Scientist: The target is a GCN5-related protein N-acetyltransferase from Actinomycetes: MQDDPYVFRQSAPSIAEYVRLRSTSGLSPRTPEQAAGAVANSWAFCHVRHAPTDTAVAMGRIIGDGGWYFHIADMATLPDHQRRGLGRRILTWLLDEIATRAPANPYVTLMADAPGRPLYRSMGFVPTEPHSIGMRLG

The starting design is a 92-residue minibinder: MSKEELILSYKEQLKAIYEKLDKLLNEIDAKRKEKKAEGKANTKYNELVYEAYFFVSDQVYSAIYYGAKDYKKVLEKAKEYYEILKKVYEKI

The predicted pose of the binder on its target:
Amino acid sequence: MQDDPYVFRQSAPSIAEYVRLRSTSGLSPRTPEQAAGAVANSWAFCHVRHAPTDTAVAMGRIIGDGGWYFHIADMATLPDHQRRGLGRRILTWLLDEIATRAPANPYVTLMADAPGRPLYRSMGFVPTEPHSIGMRLG
Amino acid sequence: MSKEELILSYKEQLKAIYEKLDKLLNEIDAKRKEKKAEGKANTKYNELVYEAYFFVSDQVYSAIYYGAKDYKKVLEKAKEYYEILKKVYEKI
Repeated sequence: MQDDPYVFRQSAPSIAEYVRLRSTSGLSPRTPEQAAGAVANSWAFCHVRHAPTDTAVAMGRIIGDGGWYFHIADMATLPDHQRRGLGRRILTWLLDEIATRAPANPYVTLMADAPGRPLYRSMGFVPTEPHSIGMRLG
Repeated sequence: MSKEELILSYKEQLKAIYEKLDKLLNEIDAKRKEKKAEGKANTKYNELVYEAYFFVSDQVYSAIYYGAKDYKKVLEKAKEYYEILKKVYEKI
């Protein structure tokens, strides 16, 4: 099969595309101002376009200091484009960016919602318990 | 049949089963949302459904577009998932 309709971009989606990807993928909504911050200030950002419709359909990014602490965020794929390997393509690129650009021994984290856990486990992510637990401000 | 012809035959079969799996998983998602809205969510099969999502994405789609070590095993497992997911659909 030579008809893969997806094009990988090593850049952030537009602010409007970011907002749409979060809301349509079932993630909590973000304002354009919040999206602008993510688009402008991520250490690495990529997205996937569906060529036939020229739309952004998946994304992922790294929040990080460039030194040692890297957090993968905004892993999202539109429902109609899921189950097509896009999450793996994105996560592979993000991890490769850390491996090539960061100093040795990076600390790489993410928050894994249940649907994504098989992918993250397959790529070497493990729970941080019992040593640490995830906590958020309520 | 040449090796290339056999691989193309497997890829055609994988594409057909991929489309059936994709459709069935979308139907499962829709039914789960509907049941949740009614206060009748059945979460017993959630992990199985998520593993099937991953398998379809990582193994079936990949075999079609990027190749596989063992096309026959991927196809056999895809058929097994299809039968399992049909039963899940009925039970949720």

Where do they meet?

Colleague: The structures and the effects on binding are all computed, not measured. Two binder helices face the target's N-terminus, its loop from Gln82 to Gly85, and helical surfaces around Arg88 and from Ala114 to Ser122.

Scientist: What does S57D do? Ser57, on binder helix 2, rests against target Arg83 and hydrogen-bonds to the Gly85 backbone.

Colleague: Predicted binding is about the same, so the start remains the working design. Asp57 keeps both contacts and adds a bond to the target's Arg84 backbone. Elsewhere, binder Asp22 gains a backbone hydrogen bond with target Arg83, while binder Tyr66 loses its bond to target Asp4. These changes may cancel.

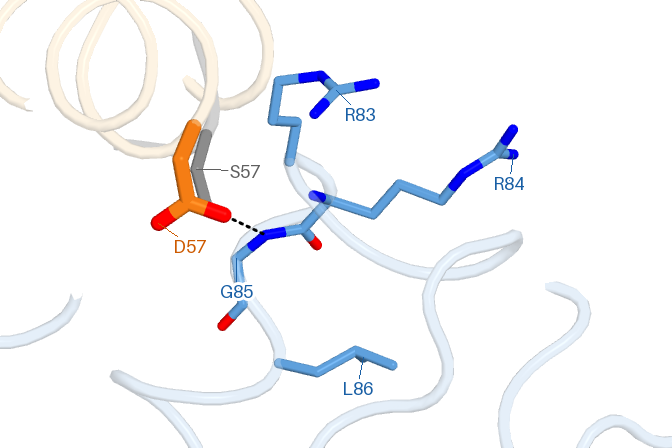
S57D beside target Arg83, Arg84 and Gly85, with the old side chain gray, the new one orange and target residues blue. Each close-up shows one of several predicted models, with close polar atoms joined by dashes; the text follows the consensus of the predictions, so the two can differ.

Scientist: And Y18H, on helix 1? Tyr18 hydrogen-bonds to the backbone of target Arg83.

Colleague: Predicted affinity rises, and this becomes the working design. Histidine preserves that bond and also lies against target Arg84, while binder Tyr61 gains packing with target Asp4 and Tyr6. The smaller ring probably fits the loop more closely.

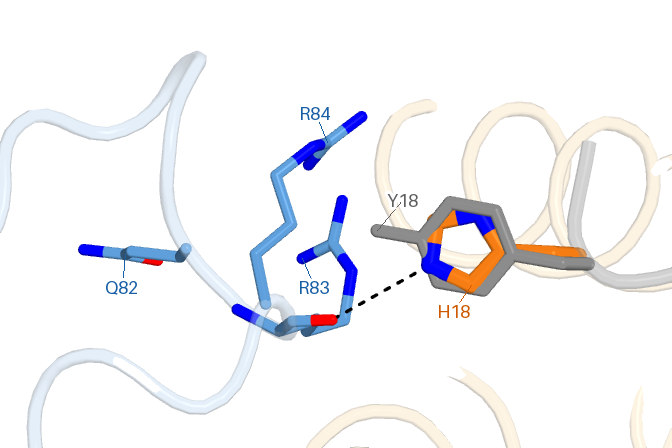
Y18H beside target Gln82, Arg83 and Arg84.

Scientist: Phe54 on helix 2 nestles against target Pro118, Leu119 and Ser122. What happens with F54D?

Colleague: That mutant is a far poorer predicted binder. Asp54 reaches only Pro118. Binder Glu51 loses its Pro118 contact and its salt bridge to target Arg121, and binder Val56 leaves target Arg83. A short, charged side chain probably cannot cover this largely nonpolar patch.

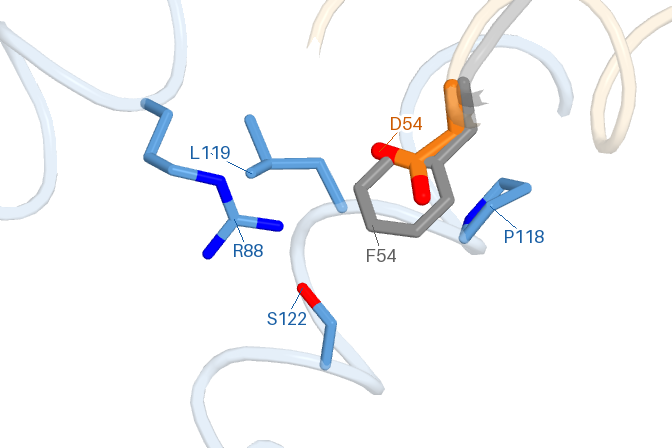
F54D with target Arg88, Pro118, Leu119 and Ser122.

Scientist: How about V56Q, where the helix 2 valine touches target Arg83?

Colleague: Predicted binding is much weaker. Glutamine keeps the contact and even adds a hydrogen bond to Arg83, so the contacts don't explain the loss.

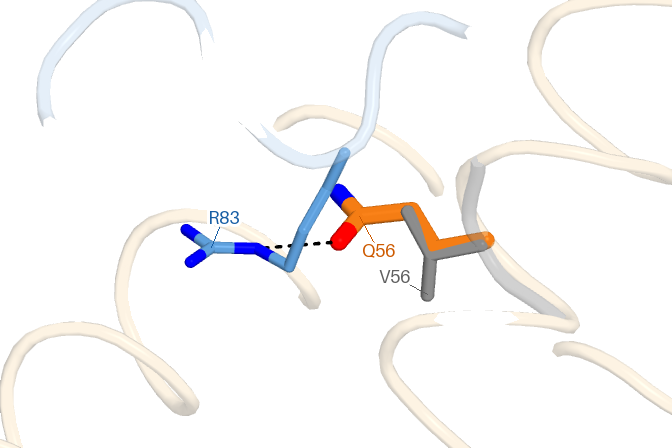
V56Q beside target Arg83.

Scientist: Asn26 on helix 1 hydrogen-bonds to that same arginine. What does N26W do?

Colleague: It is expected to hurt badly. The mutant has no reliable modelled placement on the target. Possibly the bulky ring crowds Arg83 where the small amide gives it a partner.

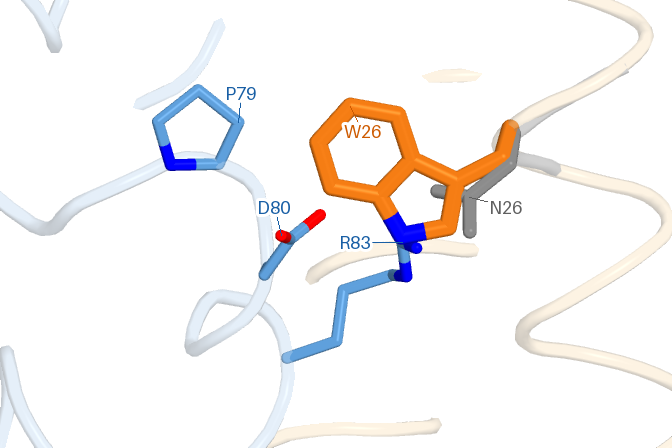
N26W laid onto the earlier design's pose, with target Pro79, Asp80 and Arg83.

Scientist: What about K15L? In the working design, Lys15 on helix 1 hydrogen-bonds to target Gln2.

Colleague: It is a better predicted binder, so K15L joins Y18H in the working design. Leucine makes no lasting target contact, but binder Lys11 now leans on target Met1. The benefit may be indirect, perhaps through leucine's preference for helices.

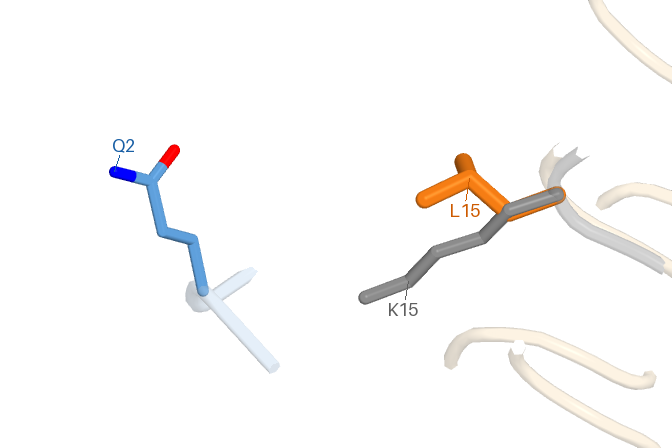
K15L near target Gln2.

Scientist: His18 bonds to the target's Arg83 backbone and touches Arg84. How does H18M fare?

Colleague: Predicted affinity falls sharply, and the modelled complex is too uncertain to read contacts from. Methionine's side chain cannot donate a hydrogen bond as tyrosine and histidine can, which may be the reason.

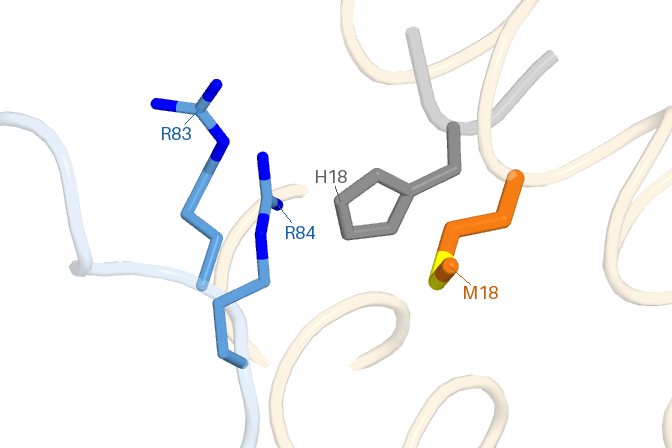
H18M with target Arg83 and Arg84.

Scientist: And E47W? Glu47 on helix 2 forms a salt bridge with target Arg121.

Colleague: Predicted binding hardly moves, so Glu47 stays. Tryptophan lies across target Arg117, Pro118 and Arg121, apparently trading a charge pair for packing of similar worth.

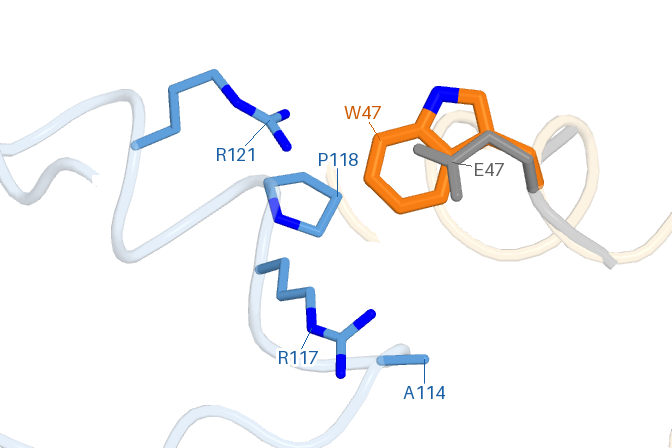
E47W with target Arg117, Pro118 and Arg121.

Scientist: What does S57D do in this background? Ser57 now touches target Arg83 and bonds to the backbones of both Arg84 and Gly85.

Colleague: Here it is expected to hurt greatly. Aspartate makes the same contacts, so they offer no explanation. Perhaps its charge carries a cost that is offset only when it adds a bond, as it does in the starting design.

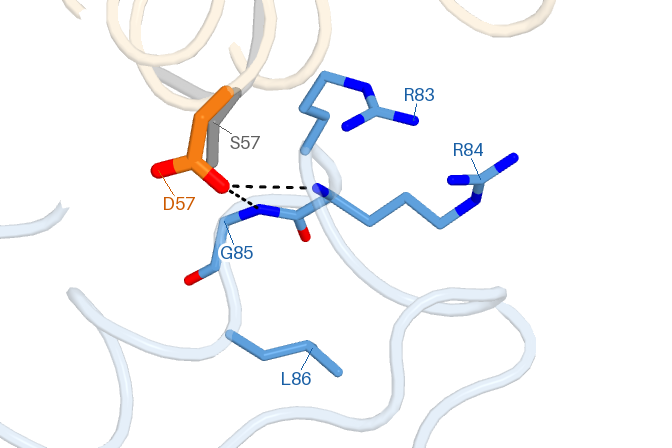
S57D with target Arg83, Arg84, Gly85 and Leu86.

Scientist: What if H18E replaces the histidine that meets target Arg83 and Arg84?

Colleague: Predicted binding is far weaker, with no dependable bound arrangement. Despite the nearby arginines, the position seems to need a hydrogen-bond donor for the target backbone, which a carboxylate lacks.

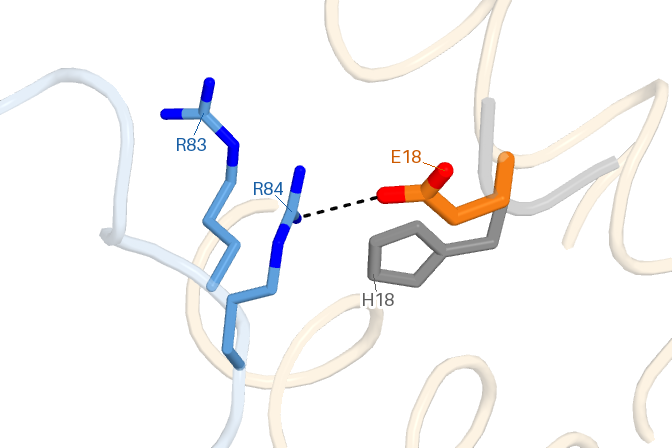
H18E beside target Arg83 and Arg84.

Scientist: Tyr50 on helix 2 covers target Ala114 and Pro115. What comes of Y50D?

Colleague: Predicted affinity holds about level, and the mutation is not kept. Aspartate only grazes those residues and target Pro118, while binder Tyr53 gains packing and a hydrogen bond with target Gln82. The ring at 50 may contribute little.

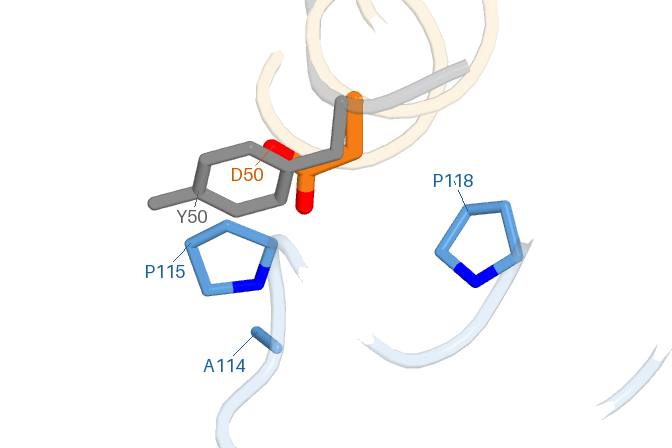
Y50D with target Ala114, Pro115 and Pro118.

Scientist: And Y53D? That helix 2 tyrosine lies against target Arg83.

Colleague: Predicted binding is stronger, and the working design takes on Y53D. Aspartate keeps the packing and adds a salt bridge to Arg83, although binder Asp22 loses its backbone hydrogen bond with that residue. The new charge pair probably outweighs the loss.

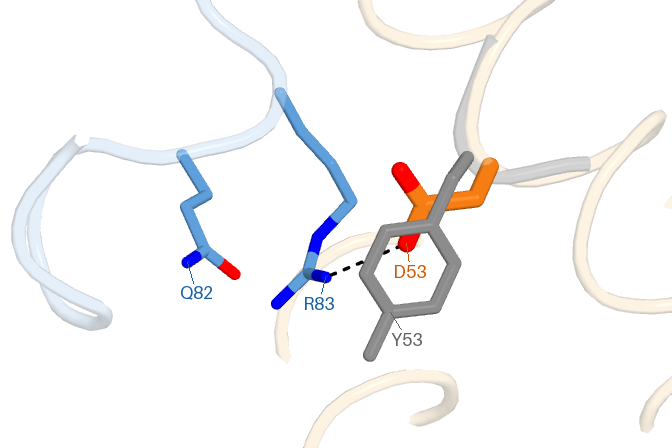
Y53D beside target Gln82 and Arg83.

Scientist: Leu25 on helix 1 also touches target Arg83. What about L25W?

Colleague: Predicted affinity falls steeply. Tryptophan still contacts Arg83, and binder Ser57 gains a backbone-to-backbone bond with target Gly85, so no lost contact accounts for it. The larger ring may strain the fit.

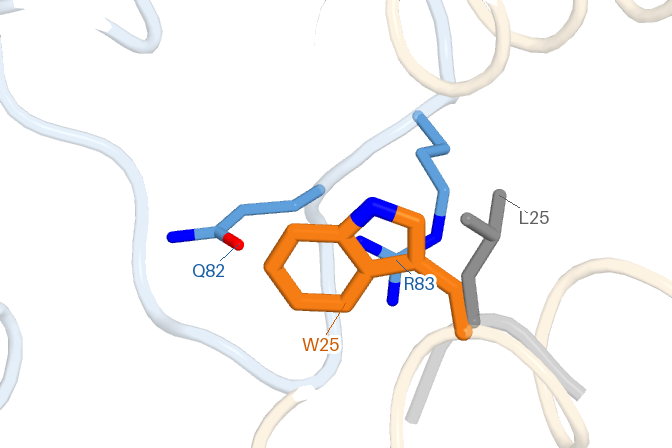
L25W with target Gln82 and Arg83.

Scientist: With Asp53 in place, how does Y50D fare? Tyr50 still sits on target Ala114 and Pro115.

Colleague: Again predicted binding is essentially unchanged, and Tyr50 stays. Aspartate just brushes the patch, this time with no gains elsewhere, which supports the idea that the ring is dispensable.

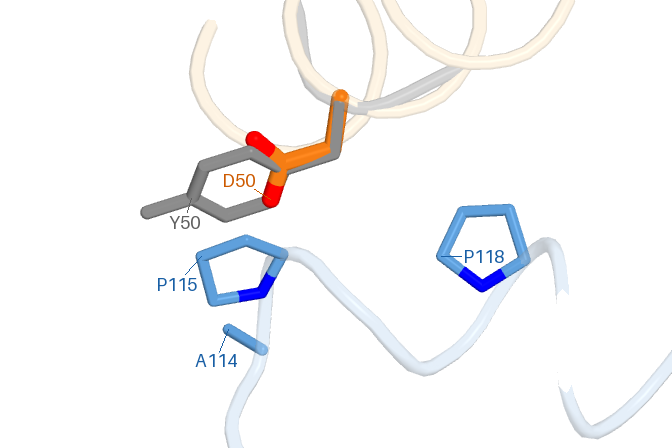
Y50D beside target Ala114, Pro115 and Pro118.

Scientist: What of L8F, where the helix 1 leucine only skims target Met1?

Colleague: It makes no appreciable predicted difference and is left out. Phenylalanine skims Met1 too, so the position is probably too peripheral for added bulk to matter.

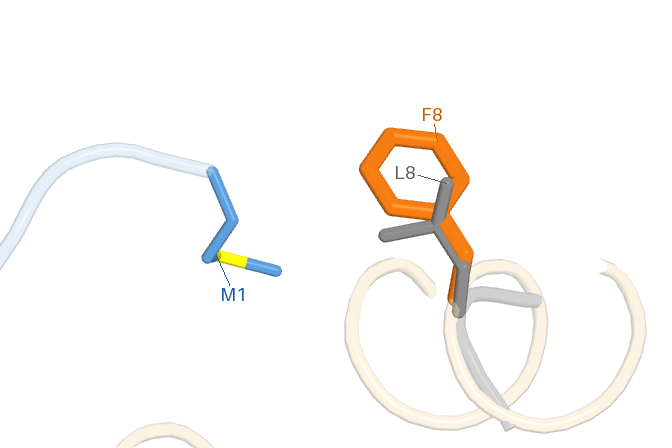
L8F near target Met1.

Scientist: And Y50P, replacing the ring over target Ala114 and Pro115 with proline?

Colleague: This mutant is a poorer predicted binder. Proline contacts target Pro118 instead. Since aspartate is tolerated here, the likely cause is proline's disturbance of helix 2 rather than the missing ring.

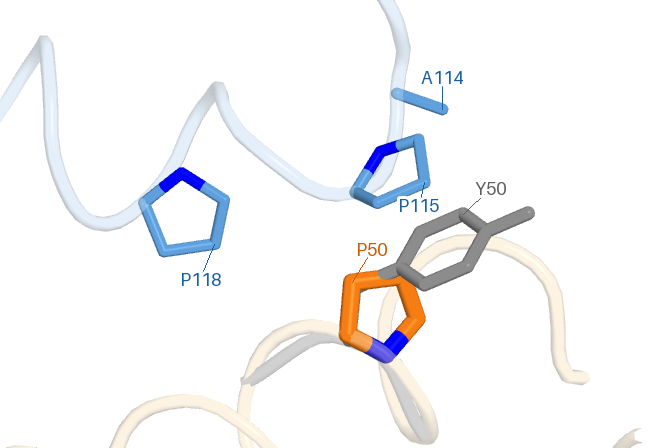
Y50P with target Ala114, Pro115 and Pro118.

Scientist: Lys11 on helix 1 rests on target Met1. What does K11R change?

Colleague: Predicted affinity is much the same, so lysine remains. Arginine makes the same contact, presumably because either long side chain can lie alongside methionine.

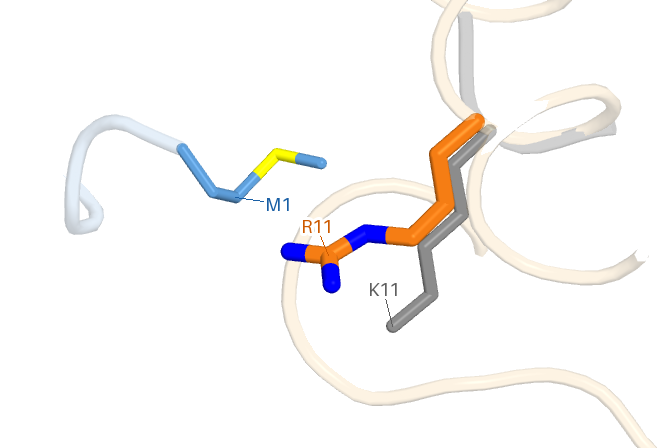
K11R beside target Met1.

Scientist: How about Y61F? Tyr61 on helix 2 hydrogen-bonds to target Asp4 and presses against both it and Arg84.

Colleague: Predicted binding is much weaker. Phenylalanine retains only the Arg84 contact. Binder Lys11 also loses target Met1, though binder Tyr65 picks up target Gln2. The hydroxyl's bond to Asp4 probably helps hold the target's N-terminus in place.

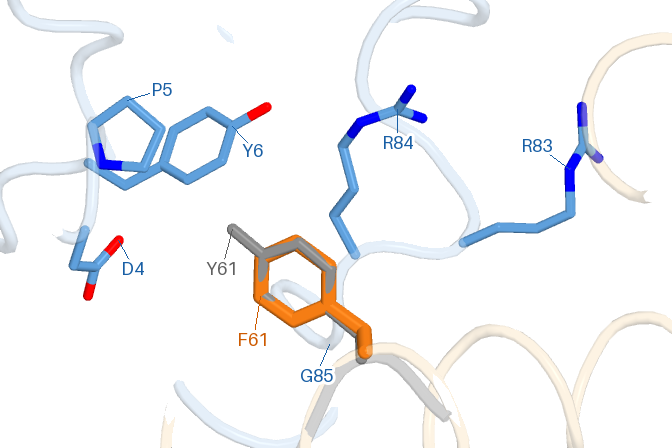
Y61F with target Asp4, Tyr6 and Arg84.

Scientist: Which design comes out best overall?

Colleague: The one carrying K15L+Y18H+Y53D, a far better predicted binder than the start, with a confidently modelled interface: MSKEELILSYKEQLLAIHEKLDKLLNEIDAKRKEKKAEGKANTKYNELVYEADFFVSDQVYSAIYYGAKDYKKVLEKAKEYYEILKKVYEKI

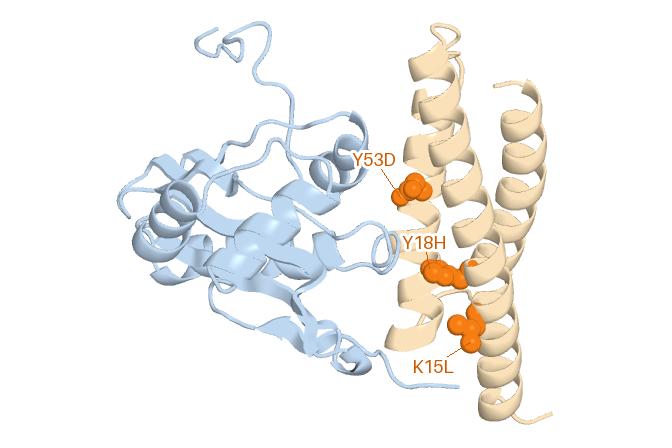
The final complex, with the target pale blue, the binder pale orange and the side chains that differ from the start as orange spheres.

Scientist: So what does this target want from a binder?

Colleague: The predictions favor surrounding target Arg83. The binder supplies acids at 22, 29 and 53, a small amide at 26, and modest nonpolar side chains at 25 and 56. Its His18 and Ser57 hydrogen-bond to the loop's backbone.

On the target's helices, they favor binder Phe54 over Pro118 and Leu119, flanked by salt bridges from binder Glu51 and Asp58 to target Arg121 and Arg88. Near the target's N-terminus, they favor binder Tyr61 with its hydroxyl on target Asp4, and leucine over lysine at 15. Binder positions 8, 11, 47 and 50 tolerate some change.

They argue against tryptophan at 25 or 26, glutamine at 56, methionine at 18, proline at 50 and phenylalanine at 61. Acids need exact placement even on this arginine-rich surface: one is expected to help at 53, but to hurt at 18, at 54 and, depending on the background, at 57.